Our target is a DUF2190 family protein from Pseudovibrio, with this sequence: MAQNYIKSGERVTVVAGTGGAQSGKFYAVGAMSGISQTSAEEGDEYELDTTGGVYEYGKTGAQVWEQGVKLYYDEDTDTMTTTATDNTYAGVAEQPASVDATIGRIMLLRSF

The site is a patch of strands and loops. It takes in the target's Tyr57 to Gln63, a stretch rich in acidic residues and threonines from Asp74 to Asn87, and the segment from Val99 to Ile103.

The binder is a nanobody of 116 residues, and it starts out as follows: QVQLQESGGGLVQAGGSLRLSCAASGNTISIAYVGWYRQAPGKEREFVAGITKRGTYYADSVKGRFTISRDNAKNTVYLQMNSLKPEDTAVYYCAAMLKGEWYLYWGQGTQVTVSS

Predicted complex (target, then binder):
């Protein structure tokens, strides 16, 4: 292990912005994003899972997810969508979701 | 809580048009998604069209023939159905999802019958 190693980057401590943070909800912090592991009020710290975790999350209605399709967070609906434009990349569908499902499974992935 | 009421169904000849309405009441400010679904006798309910703030979505079987739209002042979502086919015969339901609530509120349904 390198002497300059600090910790795994899968989970990081971040400061909650306006409105705080809720456990199980998706947040973006600059280019970094993921699902909060804890709740926090604005200005307090919370833990963000940035990659590798599999979560149930709201699914944008009308879309079929095939396993492995890219998913993006849509803040207007607080759901994951296959639509990339103006949304934040979050990961991939861990399993399929039918068109009328309101929840699907996302595997968080690092992206650039 | 939100309540949805469909209207505009009826009997129409193949090739004709109908416009369905879905009027919403209750917590309409939080509505993030409205969709139209249909169920023919003996079949599972299927998606027809959906609308969010960011855009519209259509099942392949209706693309180019159906148009979903919304009138925010009336809290009403419409489904304009053109070039109707007998295969479009079904009970049509609207459904809504509120922001942050990951389940659908359903309307009562309206019958659409397309005769050949």
């Amino acid at each position: 292990m390198a002497q300059n190693y600090i910790k795994s980057g899968e989970r990081v401590t971040v400061v909650a912005g306006t409105g705080g943070a809720q456990s199980g909800k998706f947040y973006a912090v600059g280019a970094m994003s993921g699902i909060s592991q804890t709740s926090a009020e604005e200005g307090d710290e919370y833990e963000l899972d940035t990659t590798g975790g599999v979560y149930e999350y709201g699914k944008t209605g009308a879309q079929v997810w095939e396993q492995g399709v890219k998913l993006y967070y849509d803040e207007d609906t607080d759901t994951m969508t296959t639509t990339a434009t103006d949304n934040t990349y979050a990961g991939v569908a861990e399993q399929p979701a039918s068109v009328d499902a309101t929840i699907g499974r996302i595997m968080l992935l690092r992206s650039f | 809580q939100v309540q949805l009421q469909e209207s505009g169904g009826g009997l129409v000849q193949a090739g004709g048009s109908l416009r369905l309405s879905c009027a919403a009441s209750g917590n309409t400010i939080s509505i993030a998604y409205v969709g139209w679904y249909r169920q023919a006798p003996g079949k599972e309910r299927e998606f027809v069209a959906g609308i969010t703030k960011r855009g519209t979505y259509y099942a392949d079987s209706v693309k180019g023939r159906f148009t979903i739209s919304r009138d925010n002042a009336k809290n009403t979502v419409y489904l304009q159905m053109n070039s109707l086919k007998p295969e479009d015969t079904a009970v049509y339901y609207c459904a809504a999802m509120l922001k942050g609530e990951w389940y659908l509120y359903w309307g009562q349904g309206t019958q659409v019958t397309v005769s050949s």

Numbering runs sequentially along each chain, with no antibody scheme. Every structure and binding effect here is predicted by computer, and none is measured. Each candidate is made from, and compared with, the best design so far, which I call the baseline.

We begin in the binder's CDR1 with Ala32Arg, where the alanine rests against the target's Thr77. The predicted binding outcome, with the starting design as the point of comparison, is a gain. The arginine keeps the Thr77 contact and also lies along the target's Asp76, forming a salt bridge to its side chain and a hydrogen bond to its backbone. A long, positive side chain plausibly suits this acidic loop.

The neighbours adjust too. The binder's Lys53 takes over a salt bridge to Asp76 from its Arg54, which also lets go of the target's Asp86, and binder Gly100 gains a backbone-to-backbone hydrogen bond with target Thr77. Arg32 joins the baseline.

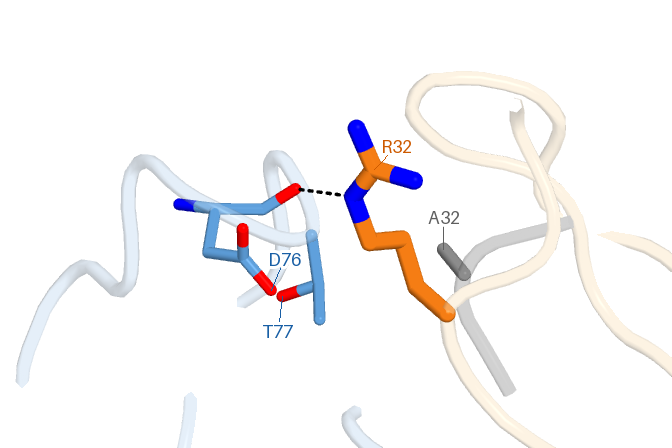
Ala32Arg beside target Asp76 and Thr77, with the old side chain in gray, the new one in orange and the target's residues in blue. Here and below, any dashes link polar atoms that lie close in one sampled model; a bond that most other predictions lack is treated as absent in the text.

Over in CDR3, we have Trp102His. The tryptophan lies against the target's Tyr57, Gly58 and Ile103, hydrogen-bonds to the backbone of target Asp78, and uses its own backbone to bond with target Thr102. Taken on its own, the substitution is predicted to strongly disfavor binding. The binder can no longer be placed reliably on the target, so we have no new contacts to read. Histidine offers a ring and a hydrogen-bond donor, but is probably too small to span the same strands.

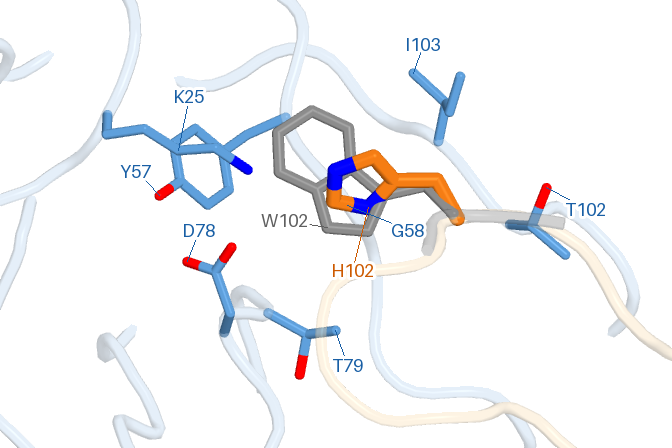
Trp102His with target Tyr57, Gly58, Asp78, Thr102 and Ile103.

Tyr57Trp changes the binder's own Tyr57, a CDR2 residue that touches the target's Ala62. This substitution keeps predicted affinity at about the baseline level. The tryptophan meets the same alanine, which suggests that such a small partner has little more to offer a larger ring. Elsewhere, binder Lys99 loses its hydrogen bond to the backbone of target Glu75. The tyrosine stays.

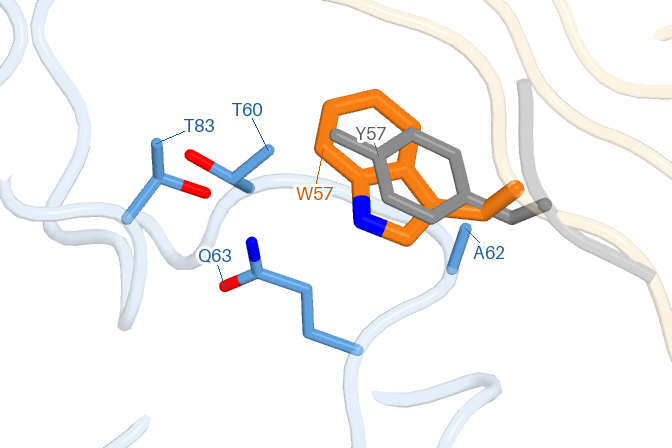
Tyr57Trp near target Thr60, Ala62, Gln63 and Thr83.

Now consider Leu104Met in CDR3, where the leucine leans on the target's Thr102. With this change, the binder is expected to bind the target much less readily, and no dependable complex emerges. Both side chains are hydrophobic and similar in size, so those properties alone seem insufficient. Perhaps the more flexible methionine makes a less well-defined contact.

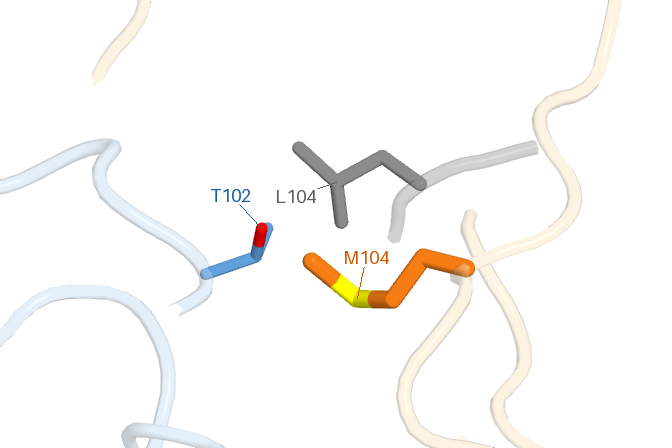
Leu104Met next to target Thr102.

With Tyr57Lys, the binder's ring on target Ala62 gives way to a flexible, positively charged chain. Computed against the baseline, the outcome is sharply negative for binding, and the binder's placement becomes uncertain. I would infer that lysine lacks the flat face that covers the alanine's methyl group. A positive charge that helps at one part of this site need not suit another.

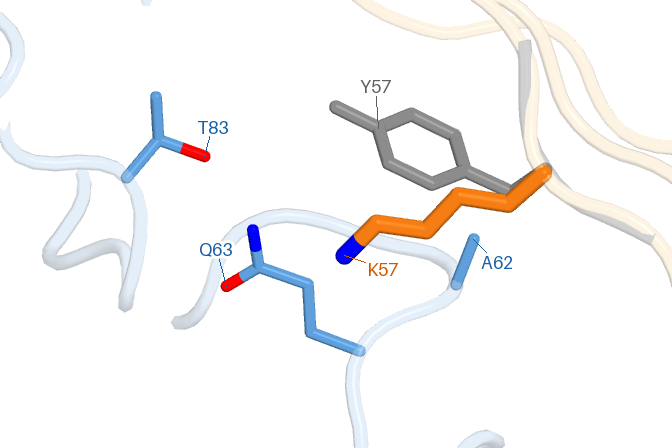
Tyr57Lys laid onto the earlier design's pose, with target Ala62, Gln63 and Thr83.

Thr52Leu alters a CDR2 threonine that has no consistent contact with the target. The calculation suggests far poorer binding, with no trustworthy bound arrangement. The contacts don't explain this. One possibility is that a purely hydrophobic side chain sits badly in surroundings that favor a hydroxyl group.

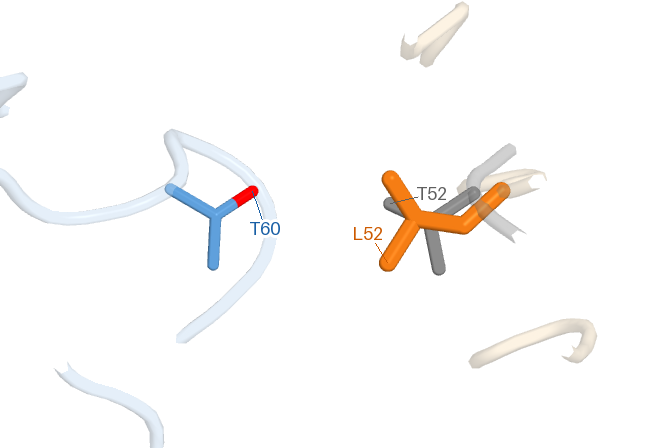
Thr52Leu alongside target Thr60.

The candidate Leu104Ile swaps the binder's leucine on target Thr102 for its isomer. The predicted binding outcome, relative to the baseline, is a large loss, and the complex is left unresolved. Isoleucine branches closer to the backbone, which may alter how the side chain meets the threonine or how CDR3 sits. Even a conservative substitution can matter a great deal.

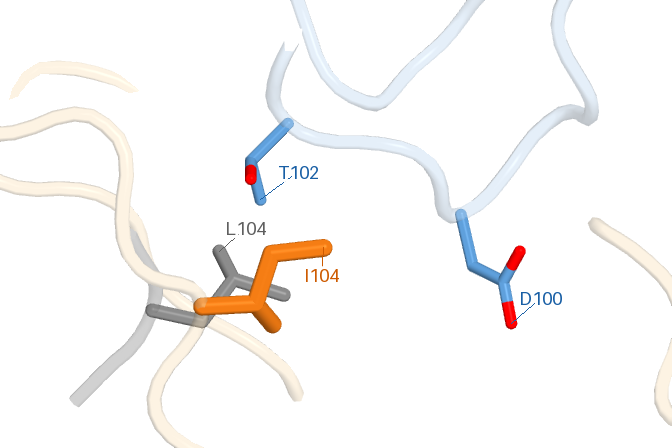
Leu104Ile with target Asp100 and Thr102.

Trp102Arg puts a long, charged side chain where the binder's tryptophan covers target Tyr57, Gly58 and Ile103. On its own, it appears in the model to heavily disfavor binding. No convincing binding geometry is found. Arginine has reach and can donate hydrogen bonds, but is presumably a poor stand-in for a broad ring on this largely nonpolar patch.

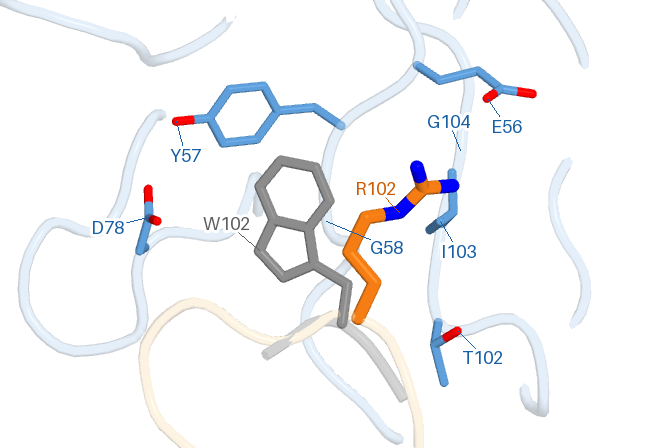
Tyr57, Gly58, Asp78 and Ile103 of the target surround Trp102Arg, laid onto the earlier design's pose.

Back in CDR2, Tyr57Asp replaces the ring touching target Ala62 with a short acid. Against the baseline, it greatly lowers predicted affinity, and we cannot say where the binder sits. Aspartate likely gives up the nonpolar contact while bringing negative charge toward an already acidic site.

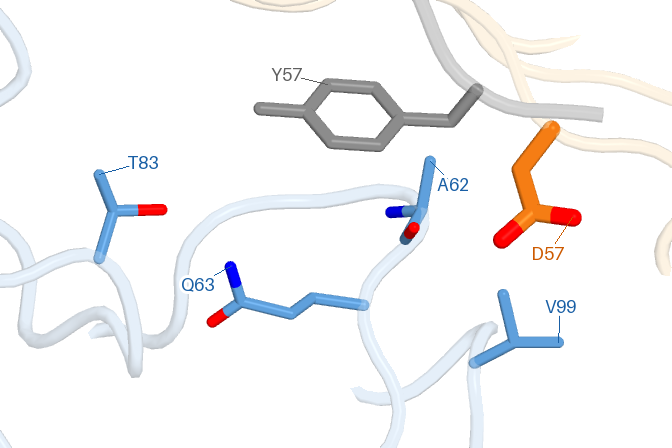
Tyr57Asp near target Ala62, Gln63, Thr83 and Val99.

Take Trp102Leu, which puts an aliphatic side chain in place of the binder's ring on target Tyr57, Gly58 and Ile103. The binder is now predicted to engage the target far less readily, without settling into a clear position. Hydrophobic character alone seems inadequate: leucine is smaller, isn't flat, and has no side-chain donor for the backbone of target Asp78.

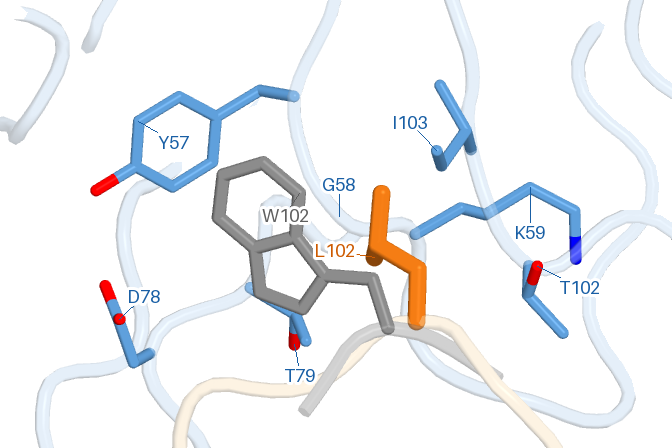
Trp102Leu laid onto the earlier design's pose, with target Tyr57, Gly58, Asp78 and Ile103.

Tyr57His brings a smaller ring to the binder position that touches target Ala62. The computed outcome versus the baseline is essentially flat for binding. Histidine keeps the alanine contact, as tryptophan does, so the common requirement appears to be an aromatic face, with some freedom in size. The baseline retains tyrosine.

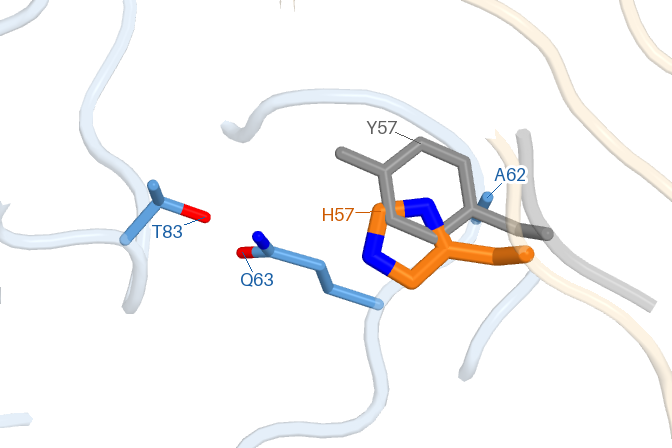
Tyr57His beside target Ala62, Gln63 and Thr83.

In Trp102Thr, a small polar residue replaces the CDR3 tryptophan that spans target Tyr57, Gly58 and Ile103 and bonds to the Asp78 backbone. Modelling suggests much poorer binding and yields no reliable interface. Threonine has a hydroxyl to offer, but is probably too short to reproduce either that bond or the ring's coverage.

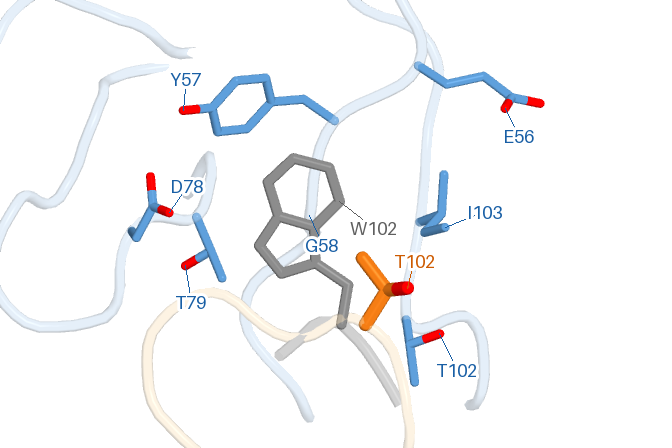
Trp102Thr laid onto the earlier design's pose, among target Tyr57, Gly58, Asp78, Thr102 and Ile103.

Turning to CDR1, Tyr33Pro changes a tyrosine that, in the baseline, lies over the target's Gly61 and Ala62. The predicted outcome for binding is a severe loss, and the binder's orientation is left in doubt. Proline removes the aromatic ring and constrains the backbone, and either effect could be responsible.

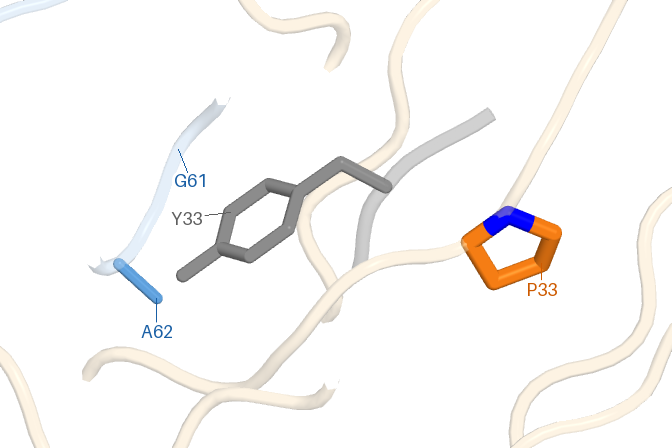
Tyr33Pro with target Gly61 and Ala62.

Leu104Ser trades the binder's leucine against target Thr102 for a small, polar side chain. Taken alone, it is predicted to weigh heavily against binding. There is no credible complex to inspect, but serine likely has too little surface to maintain the contact with the threonine.

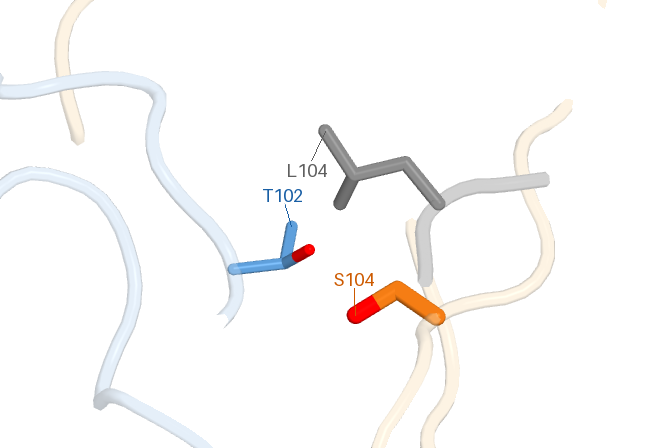
Leu104Ser beside target Thr102.

Tyr33Phe removes just the hydroxyl from the CDR1 ring on target Gly61 and Ala62. Compared with the baseline, it lowers predicted affinity, though less drastically than proline does. Phenylalanine still touches both target residues, so the contacts leave the drop unexplained. The hydroxyl may help through water or by supporting the binder's own loops. Tyr33 remains.

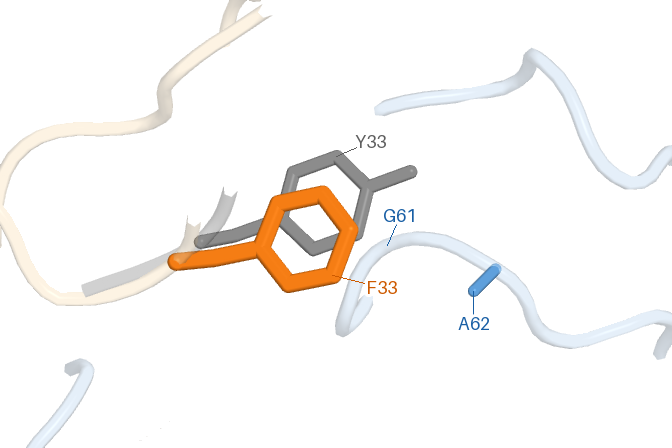
Tyr33Phe against target Gly61 and Ala62.

With Leu104Pro, the CDR3 leucine touching target Thr102 becomes a residue whose side chain closes back onto the backbone. The binder is expected to bind much less readily, and its bound position cannot be pinned down. Proline has less reach and no backbone NH, so it may both lose the contact and distort the stretch carrying the binder's Trp102.

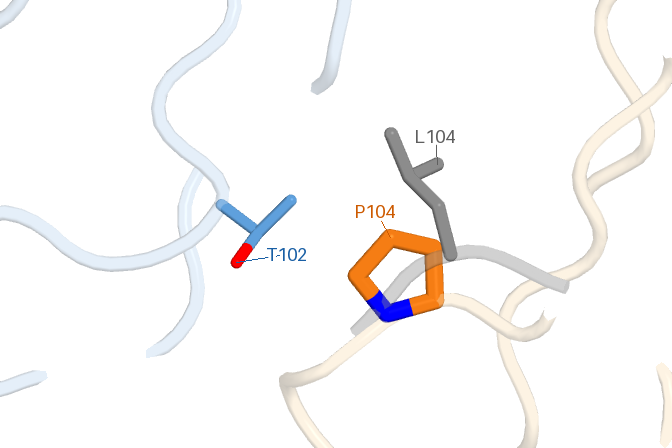
Leu104Pro near target Thr102.

Leu104Tyr replaces that same leucine on target Thr102 with an aromatic ring bearing a hydroxyl. Computed against the baseline, the outcome is strongly positive for binding. The tyrosine keeps the Thr102 contact and extends to the target's Asp100, resting against it and hydrogen-bonding to its backbone. A rigid, long side chain with a polar tip seems to fit here, a combination that methionine, isoleucine, serine and proline all lack.

Meanwhile, binder Arg54 gains a salt bridge with target Asp86, and binder Lys99 loses its bond to the backbone of target Glu75. Tyr104 is carried forward alongside Arg32.

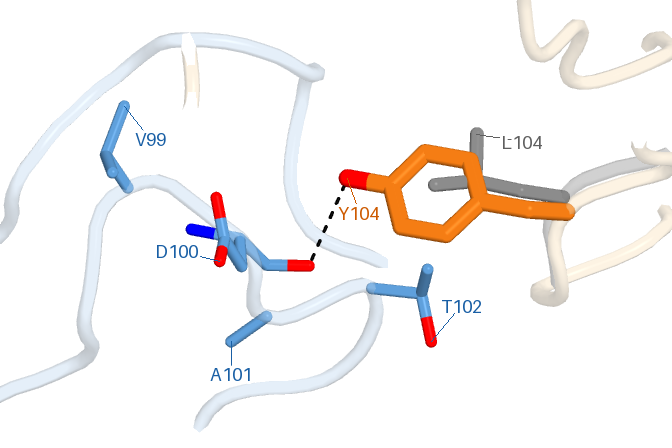
Leu104Tyr with target Val99, Asp100, Ala101 and Thr102.

Thr52Tyr enlarges the CDR2 threonine, which in this baseline only grazes the target's Thr60. The calculation suggests better binding. The tyrosine settles against target Thr60, Thr77 and Thr81 and forms hydrogen bonds with Asp74 and Thr81. It appears to fill an underused polar space, with a hydroxyl for partners that leucine could not satisfy.

Around it, binder Lys53 leaves target Asp76 for a salt bridge with Asp74 and a hydrogen bond with Asn87. Binder Tyr57 gains a hydrogen bond to target Gln63, while binder Arg54 loses its bridge to Asp86. These shifts may contribute to the net result, and Tyr52 is kept.

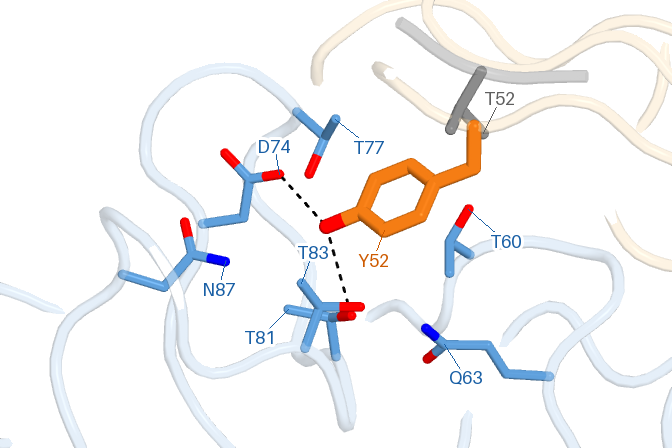
Thr52Tyr among target Thr60, Asp74, Thr77, Thr81 and Asn87.

The best design overall is therefore Ala32Arg + Thr52Tyr + Leu104Tyr. It is predicted to bind far better than the starting nanobody, and its interface is modelled with confidence.

Here is its sequence: QVQLQESGGGLVQAGGSLRLSCAASGNTISIRYVGWYRQAPGKEREFVAGIYKRGTYYADSVKGRFTISRDNAKNTVYLQMNSLKPEDTAVYYCAAMLKGEWYYYWGQGTQVTVSS

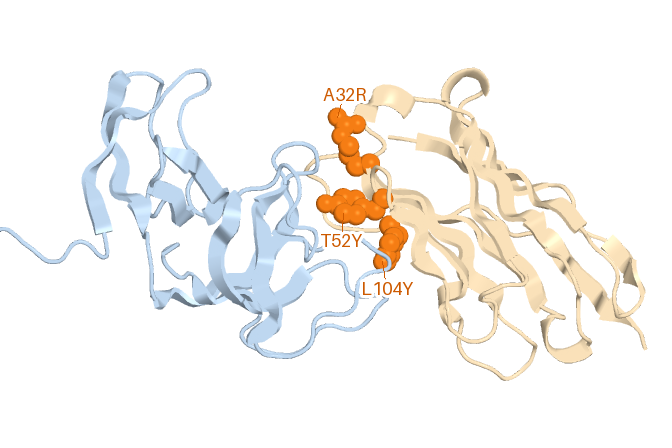
The whole final complex, with the target in pale blue, the binder in pale orange and the side chains changed by Ala32Arg + Thr52Tyr + Leu104Tyr as orange spheres.

So what does this target want from a binder? In CDR3, the predictions favor tryptophan at 102, covering target Tyr57, Gly58 and Ile103 and bonding to the Asp78 backbone, and tyrosine at 104, reaching across target Thr102 to Asp100. Facing the acidic, threonine-rich stretch, they favor a positive arginine at binder position 32 and a hydrogen-bonding tyrosine at 52. Around target Ala62 they favor rings: tyrosine over phenylalanine at binder position 33, and tyrosine, histidine or tryptophan at 57. The binder's Phe47, Lys53, Met97, Lys99 and Gly100 complete the modelled interface, though their preferences are untested.

The predictions argue against replacing the binder's Trp102, against lysine or aspartate at 57, against proline at 33 or 104, and against leucine at 52 or methionine, isoleucine or serine at 104. What they favor throughout is a side chain that preserves the existing contact and reaches further to a matching polar group on the target.